The target was a bacterial glyoxalase-like domain-containing protein, or possibly a single domain of it.

Target sequence: MPSKRIQDTQQGLVVFAKNKRRVSAFYQLALDLKVEESASTHDLLRGHGYEIVVHAIPRKYAAEIKIAKPPVVREDTPFKPTFIVNDLEAVRTVANKTGGHLKPAEGAWRFRGCIVLDGWDPEGNVVQFKQQE

Its binding site was formed by two helical stretches and the strands and loops beside them, and the binder was a miniprotein of 94 residues.

Starting binder sequence: GNYLDKEKDDMYVLLPIFDLEFKDGRKKRQYADFIFLKPASVKKAGEEEQKIAVKSVKDFLKENPEIKEVKSISFEAKSFKNADEIEDYIDKNQ

On the target, one helical stretch ran from the basic K20, R21 and R22 through A25, Q28 and L29, leading to a loop with D32 and L33. The other supplied T93, V94, K97 and T98, and the site also took in residues from K34 to D43. All structures and binding changes described here were computed by a model, and none was observed experimentally. Each round was compared with the running best, initially the starting design.

Round 1 made the swap F36Q in a binder loop, where the phenylalanine rested against target A25, Q28 and L29. The swap was predicted to be deleterious. The model could not place the variant reliably, so its contacts were unknown, but a polar amide probably made a poor cover for this largely nonpolar patch.

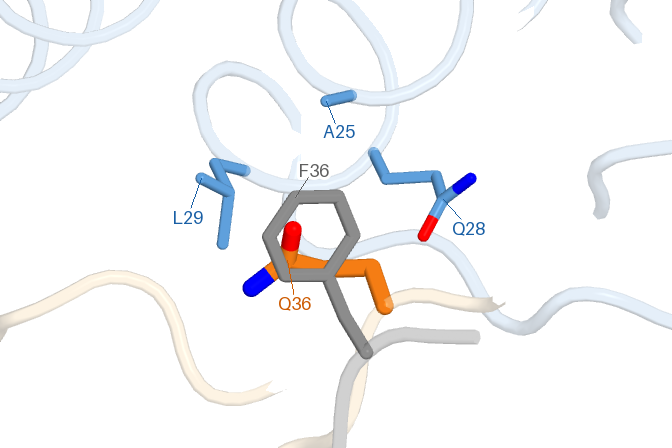
Binder swap F36Q beside target A25, Q28 and L29, with the old side chain in gray, the new one in orange and target residues in blue. Only one of the repeated predictions is pictured each time, with dashes for its possible hydrogen bonds; the description keeps to bonds found in a majority of the models.

In round 2, L4Q replaced a loop leucine near the binder's N-terminus that leaned on target T93. This was also predicted to be deleterious, and no dependable complex emerged. Glutamine is close to leucine in size, which suggests that the loss of hydrophobic character was the cost.

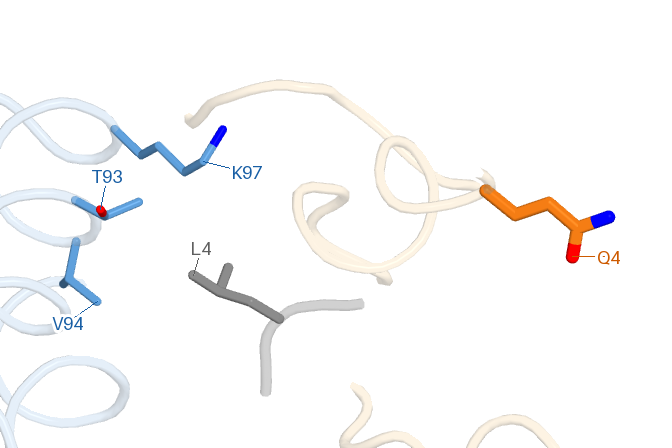
Binder swap L4Q with target T93, V94 and K97.

Round 3 combined Y3V/D84E. The binder's loop residue Y3 lay across target Q28, L29, D32 and L33 and hydrogen-bonded to the L33 backbone, while D84, in its third helix, formed salt bridges with target R22 and K69. The pair was predicted to be deleterious, leaving the binding mode uncertain. Valine lacks tyrosine's reach and hydroxyl, whereas glutamate keeps aspartate's charge, so Y3V was the likelier cause, though the round could not separate them.

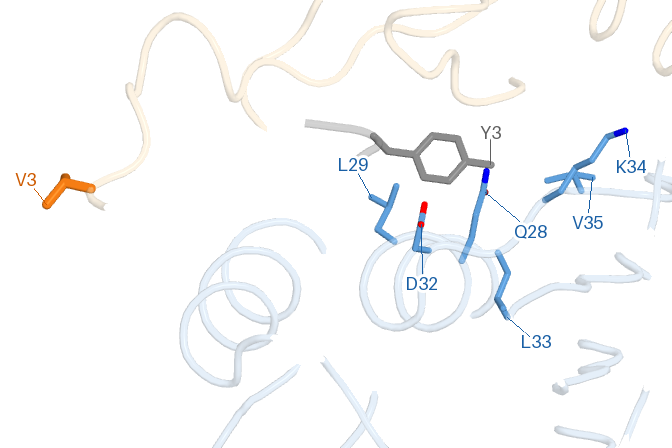
Binder swap Y3V with target Q28, L29 and D32 through V35.

Round 4 reversed a charge with K38D, at a binder loop lysine that formed a salt bridge with target D32. The prediction was deleterious, with no trustworthy placement of the binder. A carboxylate near D32 plausibly turned attraction into repulsion.

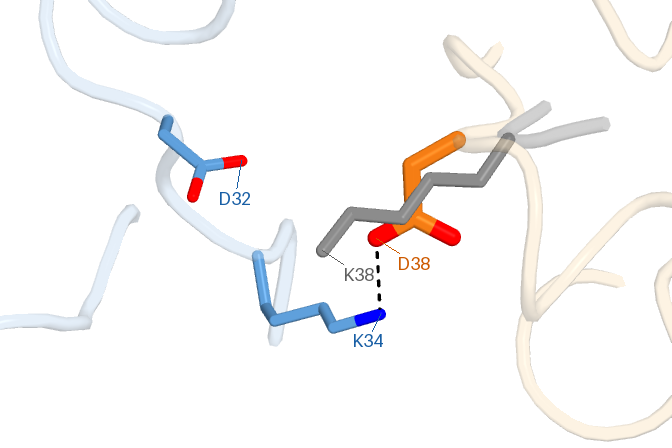
Binder swap K38D with target D32 and K34.

With F36Y, round 5 added a hydroxyl to the binder ring that covered target A25, Q28 and L29. Even this small addition was predicted to be deleterious. No reliable structure showed why, but the patch may have offered the hydroxyl neither room nor a hydrogen-bonding partner.

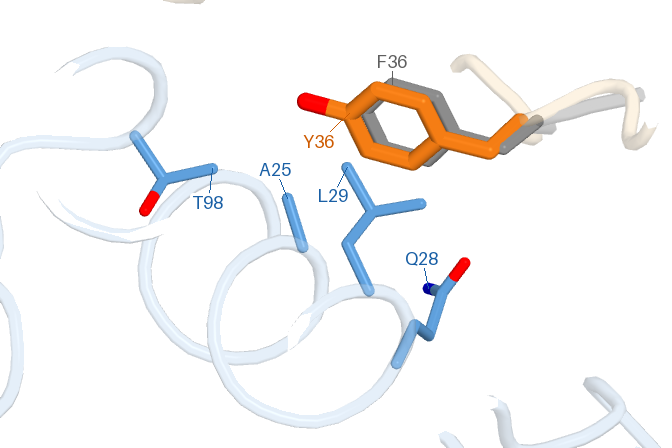
Binder swap F36Y with target A25, Q28, L29 and T98.

Round 6 tried G1S at the binder's first residue, a loop glycine that only grazed target D32. It was predicted to be strongly beneficial, and the variant replaced the start as the running best. S1 hydrogen-bonded to the backbone of target L29. Elsewhere, binder A83 settled against target R22, and binder K38 lost its salt bridge to D32. Serine adds a hydroxyl and is less flexible than glycine, so it may have helped fasten the end of the chain to the target.

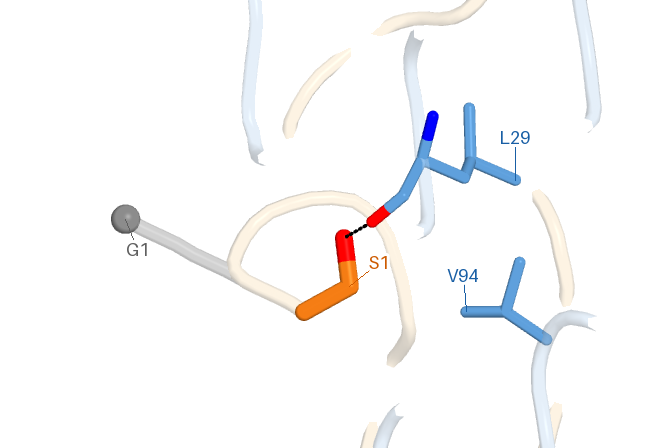
Binder swap G1S with target L29 and V94.

Round 7 put E87W into the binder's third helix, where the glutamate hydrogen-bonded to target N19 and lay against R22 in a salt bridge. The model predicted a deleterious effect. Tryptophan made contact with target R21 and R22, but the polar interactions disappeared, as did the contact between binder A83 and R22. The extra surface apparently did not repay the loss of a complementary charge.

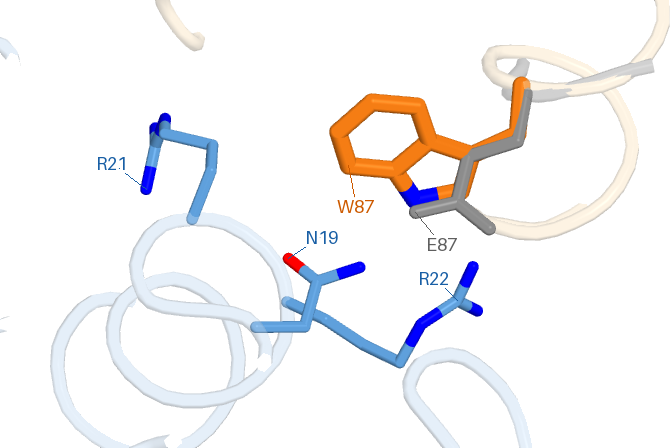
Binder swap E87W with target N19, R21 and R22.

In round 8, A83F enlarged a residue in the same helix that touched target R22 and shared a backbone-to-backbone hydrogen bond with target K97. Predicted to be beneficial, the swap joined G1S in the running best. Phenylalanine kept the backbone bond and spread over target R21, R22 and A25, probably covering nonpolar surface beyond alanine's reach, including the arginines' hydrocarbon stems. Binder K38 regained its bridge to D32 and binder E63 bonded to the target's S40 backbone, while binder D33 lost its bridge to target K20 and binder I52 left target V35.

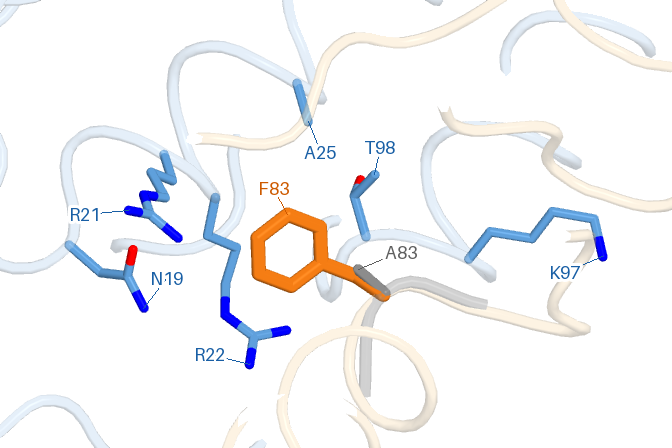
Binder swap A83F with target R21, R22, A25 and K97.

Round 9 paired Y3L/F83N. Binder Y3 lay on target Q28, L29 and D32 and hydrogen-bonded to Q28 and the L33 backbone, while F83 covered R21, R22 and A25. Together the swaps were predicted to be strongly deleterious, and the model found no convincing complex. Removing aromatic packing from two parts of the interface was the likely reason, with each swap's share unknown.

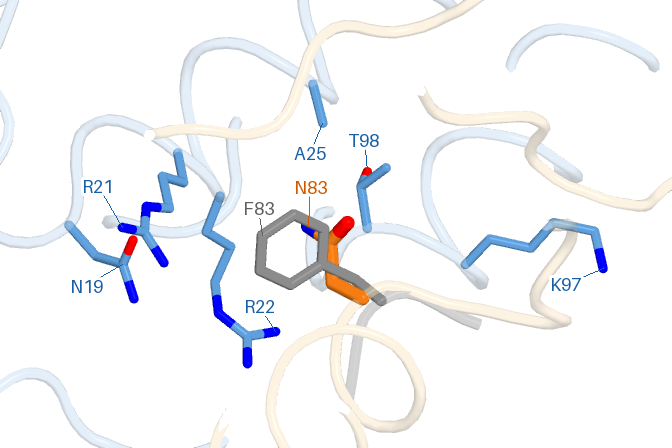
Binder swap F83N with target R21, R22, A25 and K97.

Round 10 introduced F36N/D84V, changing the binder ring on target A25, Q28 and L29 and the acid paired with target R22 and K69. This combination, too, was predicted to be strongly deleterious, and its contacts could not be assigned. The result fitted the earlier sensitivity of F36, although losing the salt bridges may also have contributed.

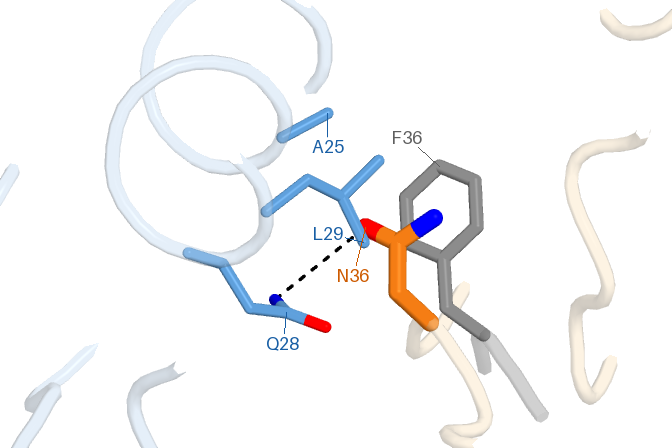
Binder swap F36N with target A25, Q28 and L29.

Round 11 moved to the binder's second helix with E63M, where the glutamate hydrogen-bonded to both the side chain and backbone of target S40. The swap was predicted to be neutral and was not kept. Methionine merely brushed S40, suggesting that those bonds were worth little, as often happens where water can supply equivalent partners.

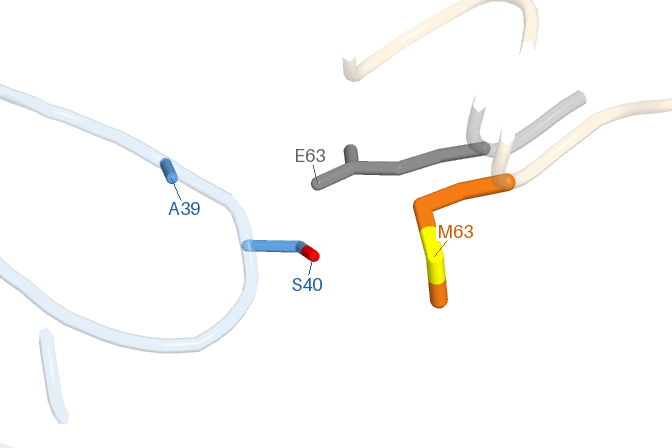
Binder swap E63M with target A39 and S40.

In round 12, L4Q/F36T altered the binder leucine then nestled against target T93, V94 and K97, along with the phenylalanine on A25, Q28 and L29. A strongly deleterious effect was predicted, without a reliable bound arrangement. L4Q had already been unfavorable alone, and a small polar residue at position 36 probably removed further hydrophobic packing.

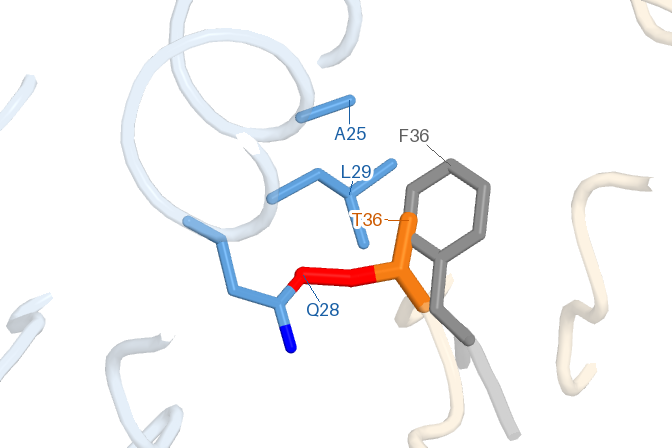
Binder swap F36T with target A25, Q28 and L29.

Round 13 tested Y3E by itself, at the binder tyrosine that spanned target Q28, L29 and D32 and reached the L33 backbone. It was predicted to be deleterious. Glutamate held no lasting contact with the target, and its neighbors let go as well: binder S1 lost its bond to L29, and binder N2 lost its hydrogen bond and packing with D32. The tyrosine seemed to steady the whole N-terminal segment, and an acid may also have been repelled by D32.

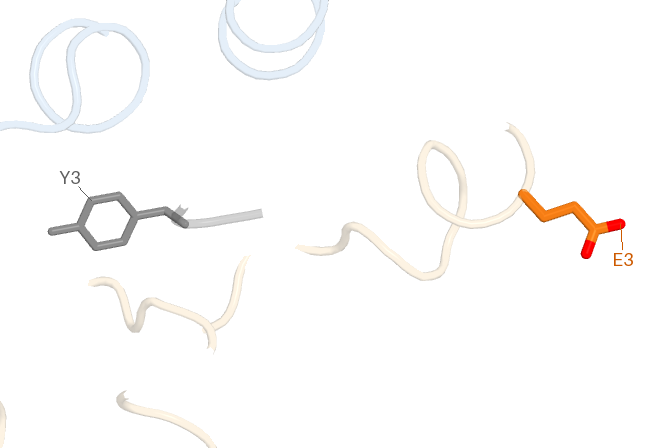
Binder swap Y3E, with no target residue near enough to be drawn.

Round 14 brought D10V/F83I. Binder D10 sat in a loop without a persistent target contact, while F83 lay over target R21, R22 and A25. The pair was predicted to be beneficial, and both swaps entered the running best. V10 only skimmed target K97, whereas I83 fitted against R22 and T98 and kept the backbone bond to K97. Binder I52 returned to target V35, and binder D33 regained its bridge to K20 while nearing the like-charged target D43. Binder E63 lost its bonds to S40. Isoleucine may have suited the space between the target's helices, but neither swap could be credited alone.

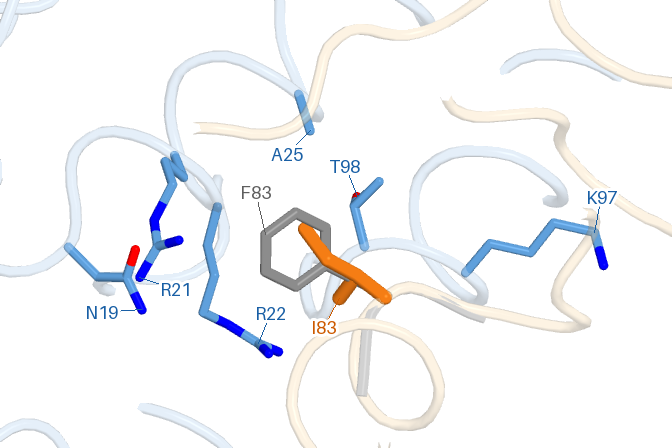
Binder swap F83I with target R21, R22, A25, K97 and T98.

Round 15 made Y3I, exchanging the binder ring on target Q28, L29 and D32 for a branched aliphatic side chain. The predicted effect was deleterious. Isoleucine touched only L29, the tyrosine's hydrogen bonds were gone, and binder S1 and N2 again lost their holds on L29 and D32. Hydrophobicity alone appeared insufficient without tyrosine's length and hydrogen bonding.

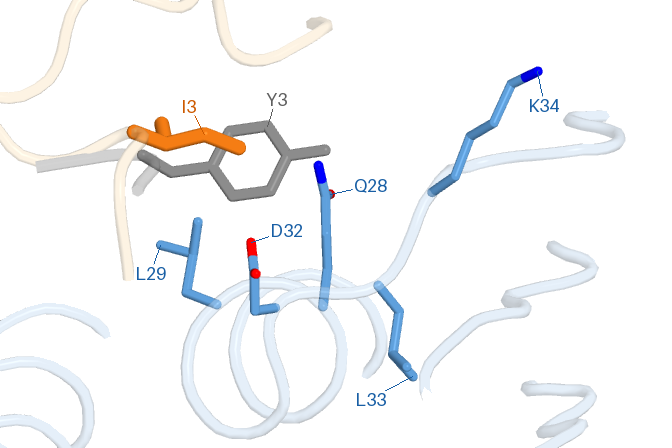
Binder swap Y3I with target Q28, L29, D32, L33 and K34.

Round 16 joined E63N/N82Y, at the binder helix residue resting on target S40 and a loop residue against target K97. The combination was predicted to be neutral, so the running best stood. N63 hydrogen-bonded to S40, and Y82 lay on target N96 and K97. Binder K6 also gained a salt bridge to target D87, and binder M11 reached L29. These added contacts did not explain the unchanged outcome.

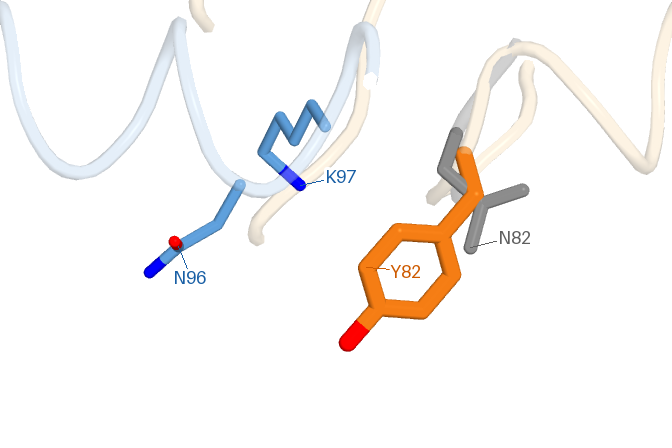
Binder swap N82Y with target N96 and K97.

Round 17 tried K38N, at the binder loop lysine that by then had only a glancing contact with target D32. This swap was predicted to be neutral and was left behind. Asparagine made no consistent target contact, while binder N2 gained a backbone hydrogen bond to D32 and Y3 lost its bond to Q28. Read alongside K38D, which was tested in an earlier design, this suggested that losing the positive charge mattered less than introducing a negative one.

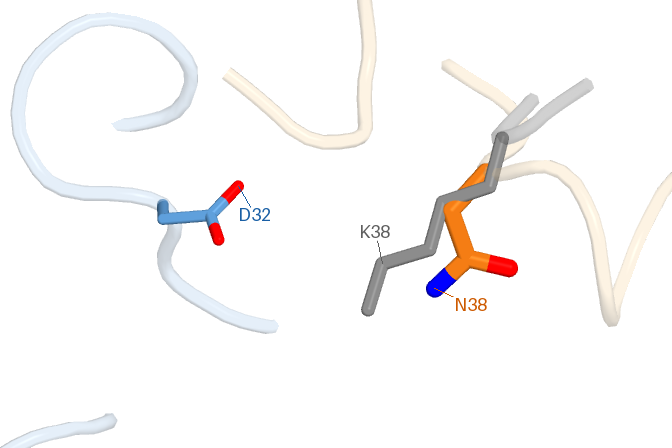
Binder swap K38N with target D32.

The best design overall came from round 14 and differed from the start by G1S/D10V/A83I. It was predicted to bind far better than the start, with a confidently modelled interface.

Final binder sequence: SNYLDKEKDVMYVLLPIFDLEFKDGRKKRQYADFIFLKPASVKKAGEEEQKIAVKSVKDFLKENPEIKEVKSISFEAKSFKNIDEIEDYIDKNQ

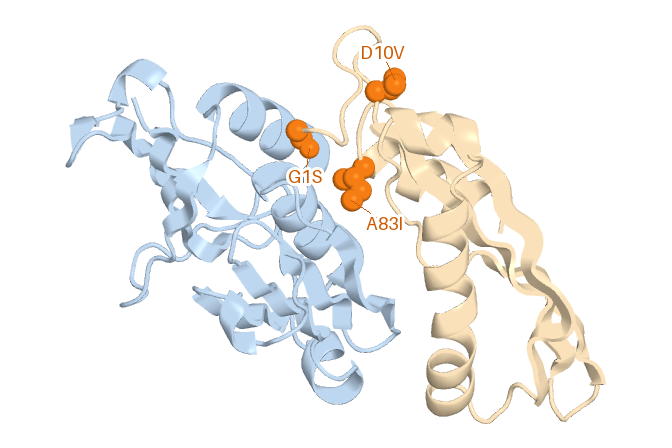
The whole final complex, with the target in pale blue, the binder in pale orange and the side chains that differ from the start as orange spheres.

For this target, the predictions favored a binder anchored by Y3, L4 and F36: tyrosine across target Q28, L29 and D32 with a bond to the L33 backbone, leucine against T93 and K97, and phenylalanine over A25, Q28 and L29. They also favored serine at binder position 1, bonded to the target's L29 backbone, and a sizeable hydrophobic residue at position 83 beside target R22, either phenylalanine or, together with V10, isoleucine. Glutamate at binder position 87 was preferred to tryptophan next to target N19 and R22, while position 63 was tolerant. The changes to avoid, by these predictions, were polar replacements at binder positions 4 and 36 (even tyrosine at 36), aliphatic or acidic replacements for Y3, and an acid at position 38 near target D32.